# Editing a nanobody against SufT

The target is the putative Fe-S cluster assembly protein SufT from Pseudomonadota.

Target sequence: MAYEREVVLTKRDIEARIIPAGTEIVIPADTFVTITQSLGGTFTVSVNGNLARVEAKDADGLGKESTREDFTPPEDGSVNENQIWEALRSVYDPEIPVNVVDLGLIYDCKLVNDSDQGNRVTITMTLTAPGCGMGPVIADDVKRKVEHVPNVDQVEVNLVFDPPWNNDMLSDEAKLQLGLL

Starting nanobody, numbered sequentially along the chain: EVQLQASGGGLVQAGGSLRLSCAASGRTSSIRTMAWFRQAPGKEREFVTAIVVYSGRTSYTDSVKGRFTISRDNAKNTVYLEMNSLKPEDTAVYYCATVTGSGVFDLSDPSSYDYWGQGTQVTVSS

Backbone model:
Amino acid sequence: MAYEREVVLTKRDIEARIIPAGTEIVIPADTFVTITQSLGGTFTVSVNGNLARVEAKDADGLGKESTREDFTPPEDGSVNENQIWEALRSVYDPEIPVNVVDLGLIYDCKLVNDSDQGNRVTITMTLTAPGCGMGPVIADDVKRKVEHVPNVDQVEVNLVFDPPWNNDMLSDEAKLQLGLL
Amino acid sequence: EVQLQASGGGLVQAGGSLRLSCAASGRTSSIRTMAWFRQAPGKEREFVTAIVVYSGRTSYTDSVKGRFTISRDNAKNTVYLEMNSLKPEDTAVYYCATVTGSGVFDLSDPSSYDYWGQGTQVTVSS
């Protein structure tokens, strides 16, 4: 699968995270970057020989429109689990242009709504390959997206490799998109 | 050119609190990020926390999350570090630092920071 490649000049200071280390950086205004992936409202850019992830809130700094999800908060202060799954569908593998839900990477989502102790979400997930250095990046993307769901107070993401992922875990939509049907 | 003055250090018992401040003067409009680093005796200078000026976003090293809070008073060009639940391991000289340069920079890397204050000593007794 070929990624669209576009060179842009940053319009303002933008925040990013180095892939795969997760190192937090700032890319100042007037810096050339190459966009290598633009899926799910986030961007992967190449800058100074590094790949970095740029969040939707900084899309205008790349000269792009933000595609943030607009969730309606539940009035009782609880977390809507459907909104968690919508947020998870906006997380893409940096190397495979399919979201983590359709890839079958999300093994479990536990939600505890608690007005006294805070609303907590625990995501159990895997990777398509256990030795891939992208694991921390994908897990961090999951955590960040779920943290923005209304009324979520805490997010824990657990990477597991048992059971091992396999192609049968892909959704039919993902198989079609990847040419496996 | 930017000048930084850190203050607020002192001796405190474990579990106590301190508030550090760092006042910036000079070409303060060029500041992109303000940060606190610390250096314990015999150790290298390590990142504690930073605040990105344009967004107000904060970053913390893992060992201080939930205990330390950075904030900035834009009108006075001053950052504060509120330190709670202090531990003897927090004993160090605390330095404020800024980034003003135009290159891509790592928030946690001391070599990214152009200007440094002289530091303020924090000592946490057990």
């Amino acid at each position: 699968m070929a990624y669209e490649r576009e060179v842009v000049l940053t319009k303002r200071d933008i925040e990013a995270r180095i892939i795969p280390a997760g190192t937090e950086i700032v890319i100042p205004a007037d810096t050339f970057v190459t966009i290598t992936q633009s899926l799910g409202g986030t961007f992967t850019v190449s800058v100074n020989g590094n790949l970095a992830r740029v969040e939707a809130k900084d899309a205008d700094g790349l000269g792009k429109e933000s595609t943030r999800e607009d969730f309606t908060p539940p009035e009782d202060g609880s977390v809507n689990e459907n909104q968690i799954w919508e947020a998870l569908r906006s997380v893409y593998d940096p190397e495979i242009p399919v979201n983590v839900v359709d890839l079958g990477l999300i093994y479990d989502c536990k939600l505890v709504n608690d007005s006294d102790q805070g609303n907590r979400v625990t995501i159990t997930m895997t990777l398509t390959a256990p030795g891939c250095g992208m694991g921390p990046v994908i897990a961090d993307d999951v955590k960040r997206k779920v943290e923005h769901v209304p009324n979520v107070d805490q997010v824990e993401v657990n990477l597991v490799f048992d059971p091992p992922w396999n192609n049968d875990m892909l959704s039919d939509e993902a198989k079609l998109q990847l040419g496996l049907l | 050119e930017v000048q930084l003055q850190a203050s607020g250090g002192g001796l405190v018992q474990a579990g106590g609190s301190l508030r550090l401040s760092c006042a910036a003067s000079g070409r303060t409009s060029s500041i992109r990020t303000m940060a606190w680093f610390r250096q314990a005796p015999g150790k290298e200078r390590e990142f504690v926390t930073a605040i990105v000026v344009y967004s107000g976003r904060t970053s913390y090293t893992d060992s201080v999350k939930g205990r330390f809070t950075i904030s900035r008073d834009n009108a006075k060009n001053t950052v504060y570090l509120e330190m709670n639940s202090l531990k003897p391991e927090d004993t160090a000289v605390y330095y404020c630092a800024t980034v003003t340069g135009s290159g891509v920079f790592d928030l946690s890397d001391p070599s990214s920071y152009d200007y440094w204050g002289q530091g303020t000593q924090v000592t946490v007794s057990s």

Every structure and outcome here comes from computational prediction rather than laboratory measurement.

## 1. What does Y54E do in CDR2?

Predicted affinity falls. The binder's Y54 lies against R12 in a target loop, and with glutamate there the mutant cannot be placed reliably. An acid might seem a natural partner for arginine, but the result suggests that the ring's broad surface is more useful here.

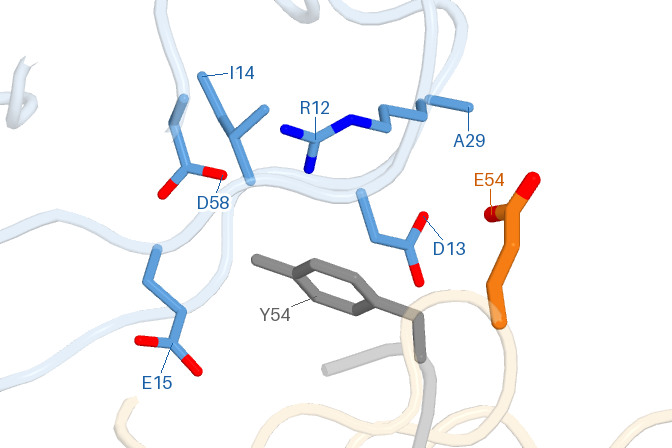
Y54E near target R12, D13 and E15, with the old side chain in gray, the new one in orange and target residues in blue. Throughout, dashed lines are the polar contacts of just the one model drawn; the text counts only contacts that most of the models share.

## 2. How does R32Q fare in CDR1?

It is expected to reduce affinity sharply. The binder's R32 forms a salt bridge with target D13 and rests against P28. Glutamine is shorter and neutral, so it cannot supply that charge pairing, which may be why the mutant's binding mode is uncertain.

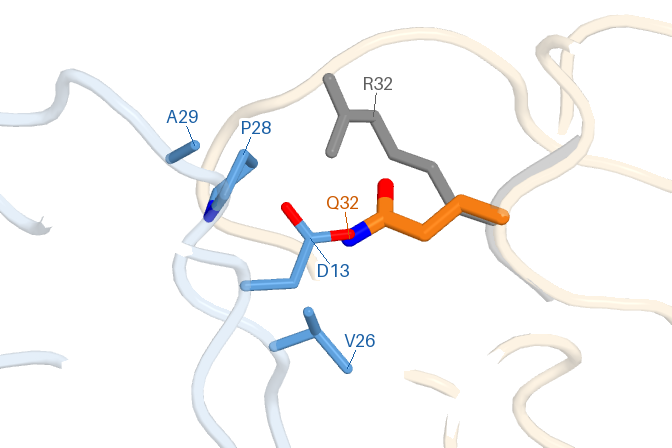
R32Q laid onto the earlier design's pose, with target D13, V26, P28 and A29.

## 3. What follows from G103P in CDR3?

The mutant is inferior by the score, and its position on the target is unresolved. The binder's G103 only grazes target V26 and P28, so there is little direct contact to lose. Proline restricts the backbone and removes its amide hydrogen, which could disturb the neighboring CDR3 residues.

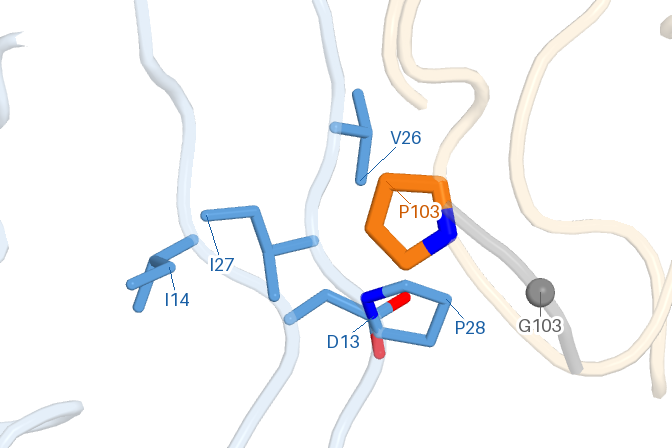
G103P laid onto the earlier design's pose, with target V26, I27 and P28 among the residues drawn.

## 4. What is the effect of V104I?

Predicted affinity drops. The binder's V104 nestles against I25 and I27 on a target strand. Isoleucine keeps the hydrophobic character and adds just one carbon, yet the mutant has no dependable placement. A snug fit with little spare room is one possible explanation.

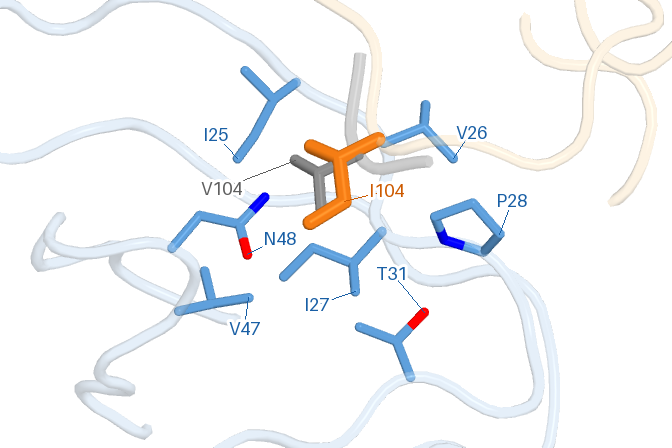
V104I with target I25, I27, V47 and nearby residues.

## 5. What happens with F105L?

A large fall in affinity is predicted. The binder's F105 makes a backbone-to-backbone hydrogen bond with target V26 and also lies against that residue. Leucine could in principle make the same bond, so the mutant's uncertain binding mode points to the missing aromatic ring.

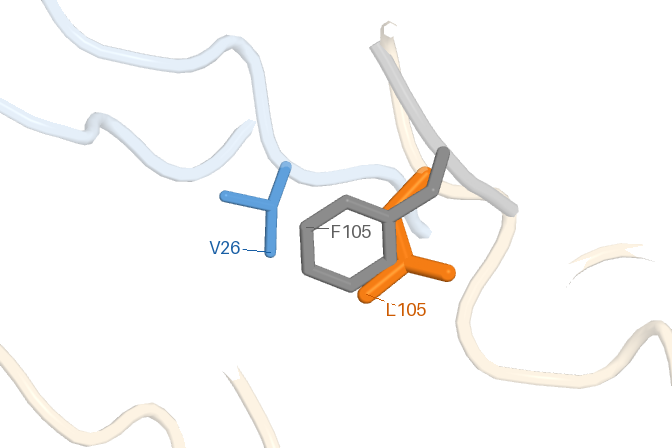
F105L beside target V26.

## 6. How does L107R compare?

This edit is expected to reduce affinity. The binder's L107 hydrogen-bonds backbone to backbone with target E24 and touches V26, whereas the arginine mutant cannot be positioned with confidence. Despite the nearby acid, a long, charged side chain seems a poor substitute for hydrophobic contact with the valine.

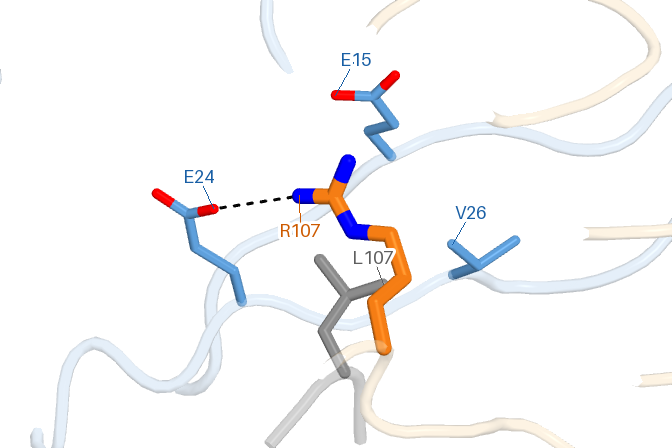
L107R with target E15, E24 and V26.

## 7. What does F105Y bring?

Predicted affinity rises sharply, and this mutant replaces the starting design as the incumbent, the best design so far. Tyrosine keeps the backbone bond and the contact with target V26, and now reaches P28. The binder's V52 also gains contact with V26. Aromatic rings sit well against proline, so the hydroxyl-bearing ring probably helps by covering more of this patch.

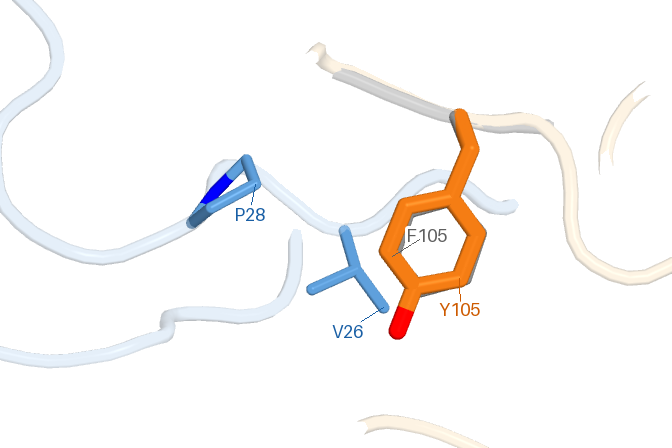
F105Y with target V26 and P28.

## 8. With Y105 in place, what does D106I do?

The mutant is superior by the score and becomes the incumbent. Aspartate and isoleucine at this CDR3 position both lie against target T23, so no new partner explains the gain. Removing a negative charge near target E24 may help, as may the preference of a β-branched residue for an extended backbone.

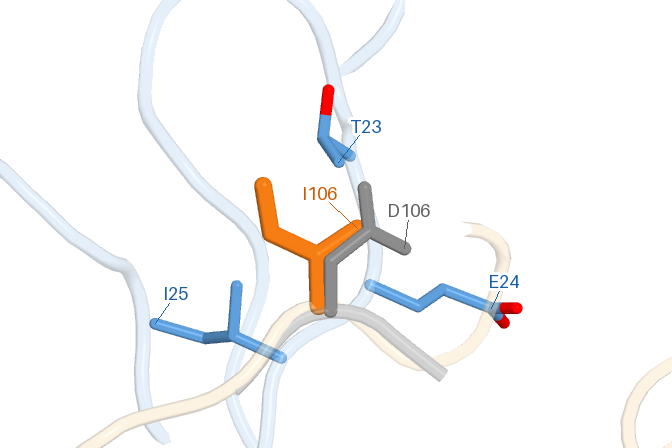
D106I with target T23, E24 and I25.

## 9. How does L107I fare?

Predicted affinity is essentially unchanged, and the incumbent keeps L107. Isoleucine preserves the backbone bond to target E24 and the contact with V26, while adding some contact with E24. Together with the arginine result, this suggests that a medium-sized hydrophobic side chain matters more than its exact branching.

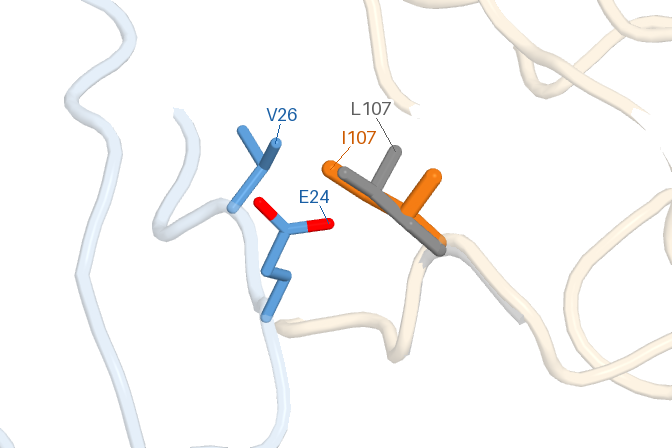
L107I with target E24 and V26.

## 10. What comes of S55T in CDR2?

It is expected to enhance affinity, and it joins Y105 and I106 in the new incumbent. Threonine retains serine's hydrogen bond to target E15 and also presses against that residue, plausibly through its extra methyl group. This appears to outweigh two costs: the binder's Y54 loses a hydrogen bond it had in the previous incumbent, to target R12, and the binder's R57 comes close to that same positive residue.

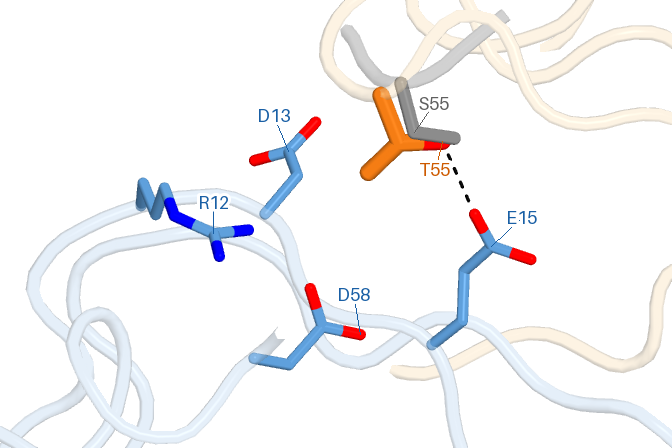
S55T with target R12, D13, E15 and D58.

## 11. What is the effect of G103Q?

The mutant is about level with the incumbent, so glycine stays. Both residues merely brush target P28. Since a sizeable side chain is tolerated at this binder position, the earlier loss with proline probably reflects its backbone constraints more than its bulk.

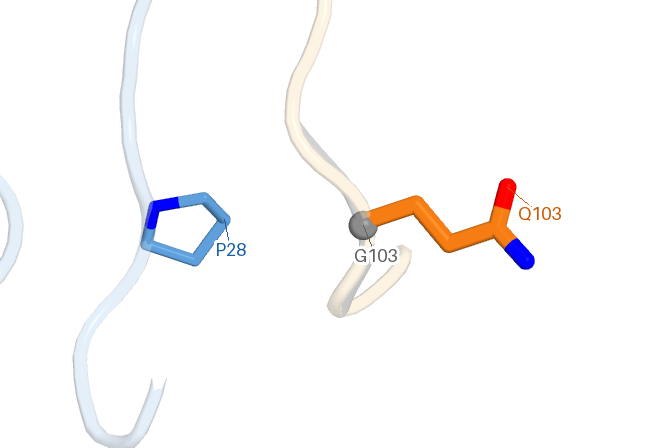
G103Q beside target P28.

## 12. What does Y54W change?

Predicted affinity holds steady, and Y54 is retained. Tryptophan lies against target R12 just as tyrosine does. Two aromatic residues perform alike where glutamate did worse, which supports the idea that a flat ring suits this arginine, with no evident benefit from enlarging it.

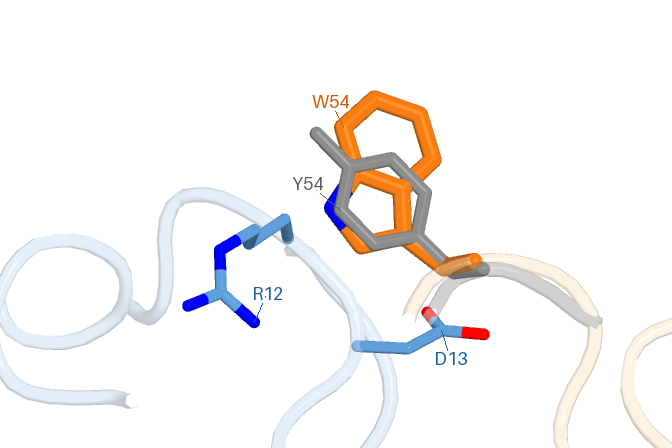
Y54W with target R12 and D13.

## 13. What happens with T33I in CDR1?

Predicted affinity falls steeply. The binder's T33 hardly reaches target V26, while isoleucine makes firm contact with it. CDR3 changes too: V104 loses target I27 and picks up V47, and I106 loses T23. The added bulk may displace CDR3, so one new hydrophobic contact comes at the expense of a better overall fit.

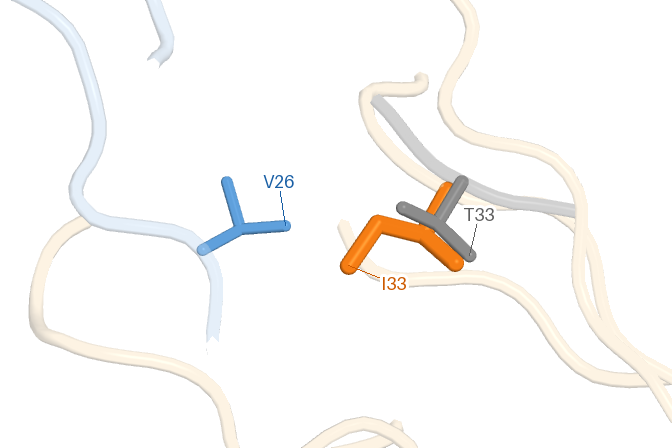
T33I beside target V26.

## 14. How does Y105R compare?

The mutant is far inferior by the score. Arginine keeps the backbone bond to target V26 but loses tyrosine's close fit against V26 and P28, and the binder's R32 also loses contact with P28. As with leucine, the likely lesson is that this position needs a ring, since the backbone bond alone does not preserve the score.

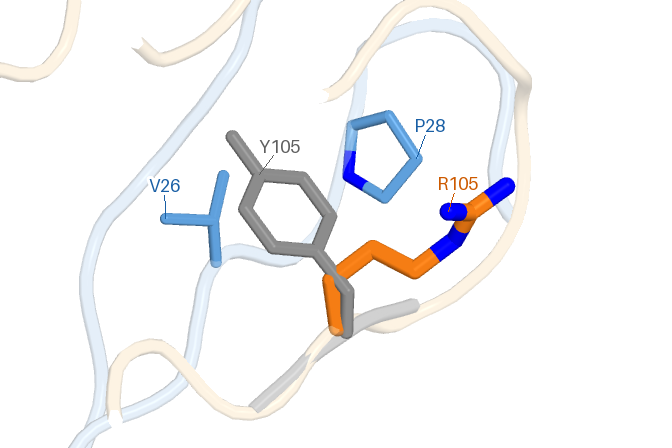
Y105R with target V26 and P28.

## 15. What follows from S59N in CDR2?

Little change in affinity is expected, and serine stays. The binder's S59 hydrogen-bonds to target E24, whereas asparagine only skims E15 and E24. Giving up the bond has no clear cost, which suggests that it contributes little, perhaps because water can take its place.

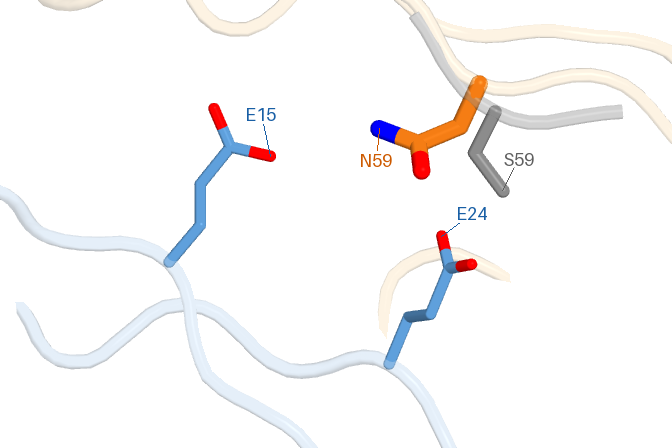
S59N with target E15 and E24.

## 16. What does I106T do?

The score is much the same, so the incumbent keeps I106. Threonine trades isoleucine's contact with target T23 for glancing contacts with T23, E24 and I25. Close hydrophobic contact therefore seems dispensable here. Both residues are uncharged and β-branched, and either property could explain the earlier gain over aspartate.

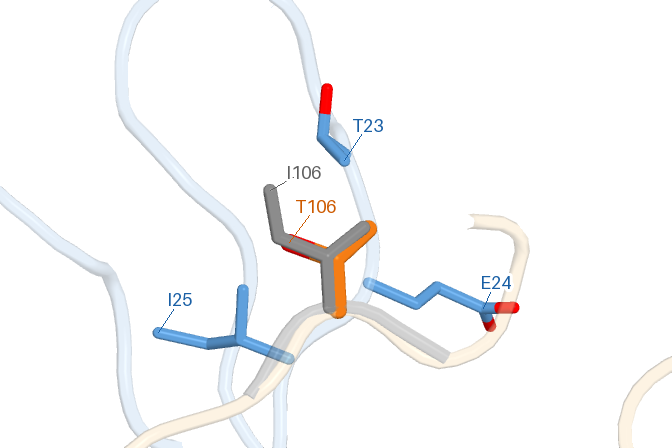
I106T with target T23, E24 and I25.

## 17. How does V52N fare in CDR2?

This edit lowers predicted affinity. The binder's V52 touches target E15 and V26, while asparagine instead contacts and hydrogen-bonds to D13. The binder's L107 gains contact with target E24, but Y54 loses R12, and T55 loses both its hydrogen bond and its close fit with E15. The new polar bond apparently cannot repay this disruption of CDR2.

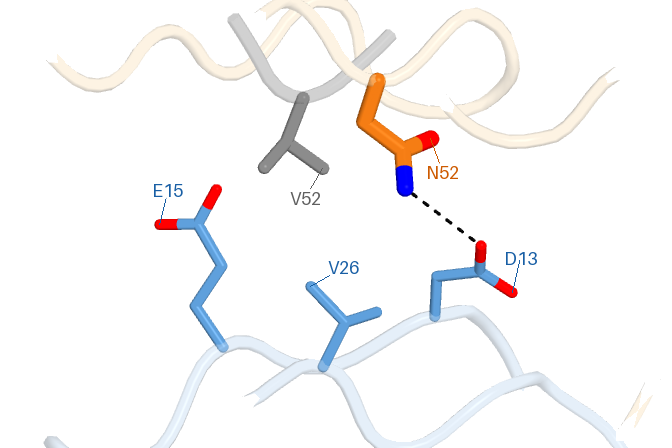
V52N with target D13, E15 and V26.

## 18. What is the effect of R57K?

Predicted affinity declines. In the incumbent, the binder's R57 forms salt bridges with target E15 and D58 and lies against E15 and the target's K57, despite the nearby positive charges of that lysine and R12. The mutant's lysine still touches E15 but makes neither salt bridge, and it sits near the positive target R17. Arginine's broad guanidinium group probably spans the two acids in a way that a single amino group cannot.

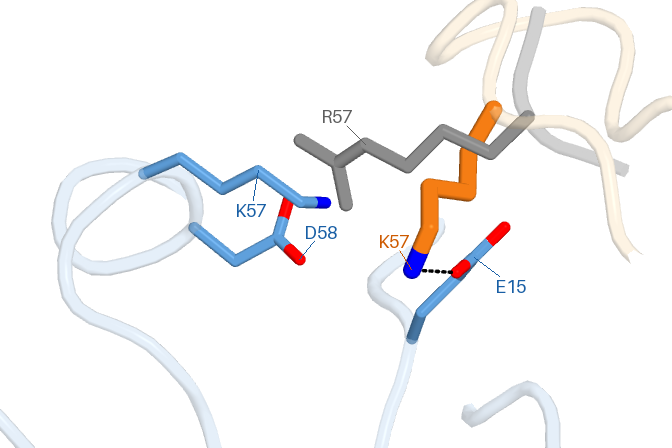
The binder's R57K edit with target E15, K57 and D58.

## The resulting design

The best design overall is the incumbent from mutant 10, carrying S55T, F105Y and D106I. It is far superior to the start by the score, and its interface is predicted with confidence.

Final sequence: EVQLQASGGGLVQAGGSLRLSCAASGRTSSIRTMAWFRQAPGKEREFVTAIVVYTGRTSYTDSVKGRFTISRDNAKNTVYLEMNSLKPEDTAVYYCATVTGSGVYILSDPSSYDYWGQGTQVTVSS

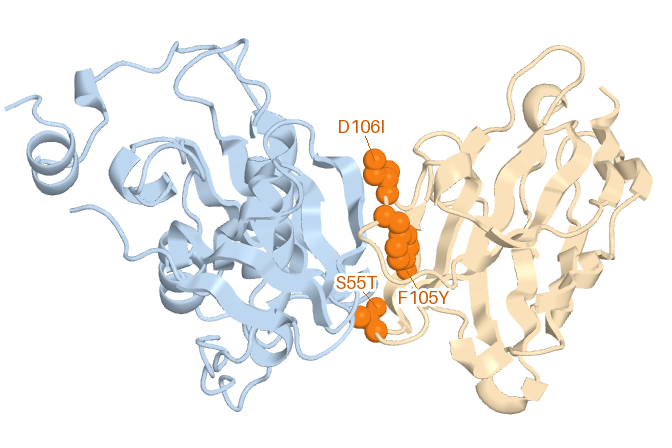
The whole final complex, with the target in pale blue, the binder in pale orange and the side chains that differ from the start as orange spheres.

## What this target wants from a binder

The predictions favor a CDR3 that runs along the target strand from T23 to I27, with backbone hydrogen bonds from binder position 105 to V26 and from 107 to E24. Position 105 does best with an aromatic ring, especially tyrosine, which covers target V26 and P28. Valine is preferred to isoleucine at binder position 104, leucine or isoleucine suits 107, and an uncharged, β-branched residue suits 106.

Around this core, they favor binder R32 pairing with target D13, and binder R57 bridging target E15 and D58. CDR2 also does best with valine at 52 against target E15 and V26, an aromatic residue at 54 against R12, and threonine at 55 to both touch and hydrogen-bond to E15. Binder positions 59 and 103 are more forgiving, accepting asparagine and glutamine respectively.

In the binder, the predictions argue against proline at 103, added bulk at 33 or 104, asparagine at 52, glutamate at 54, aspartate at 106, leucine at 105, arginine at 105 or 107, and replacing R32 or R57. They favor edits that extend the existing fit while leaving neighboring contacts largely intact.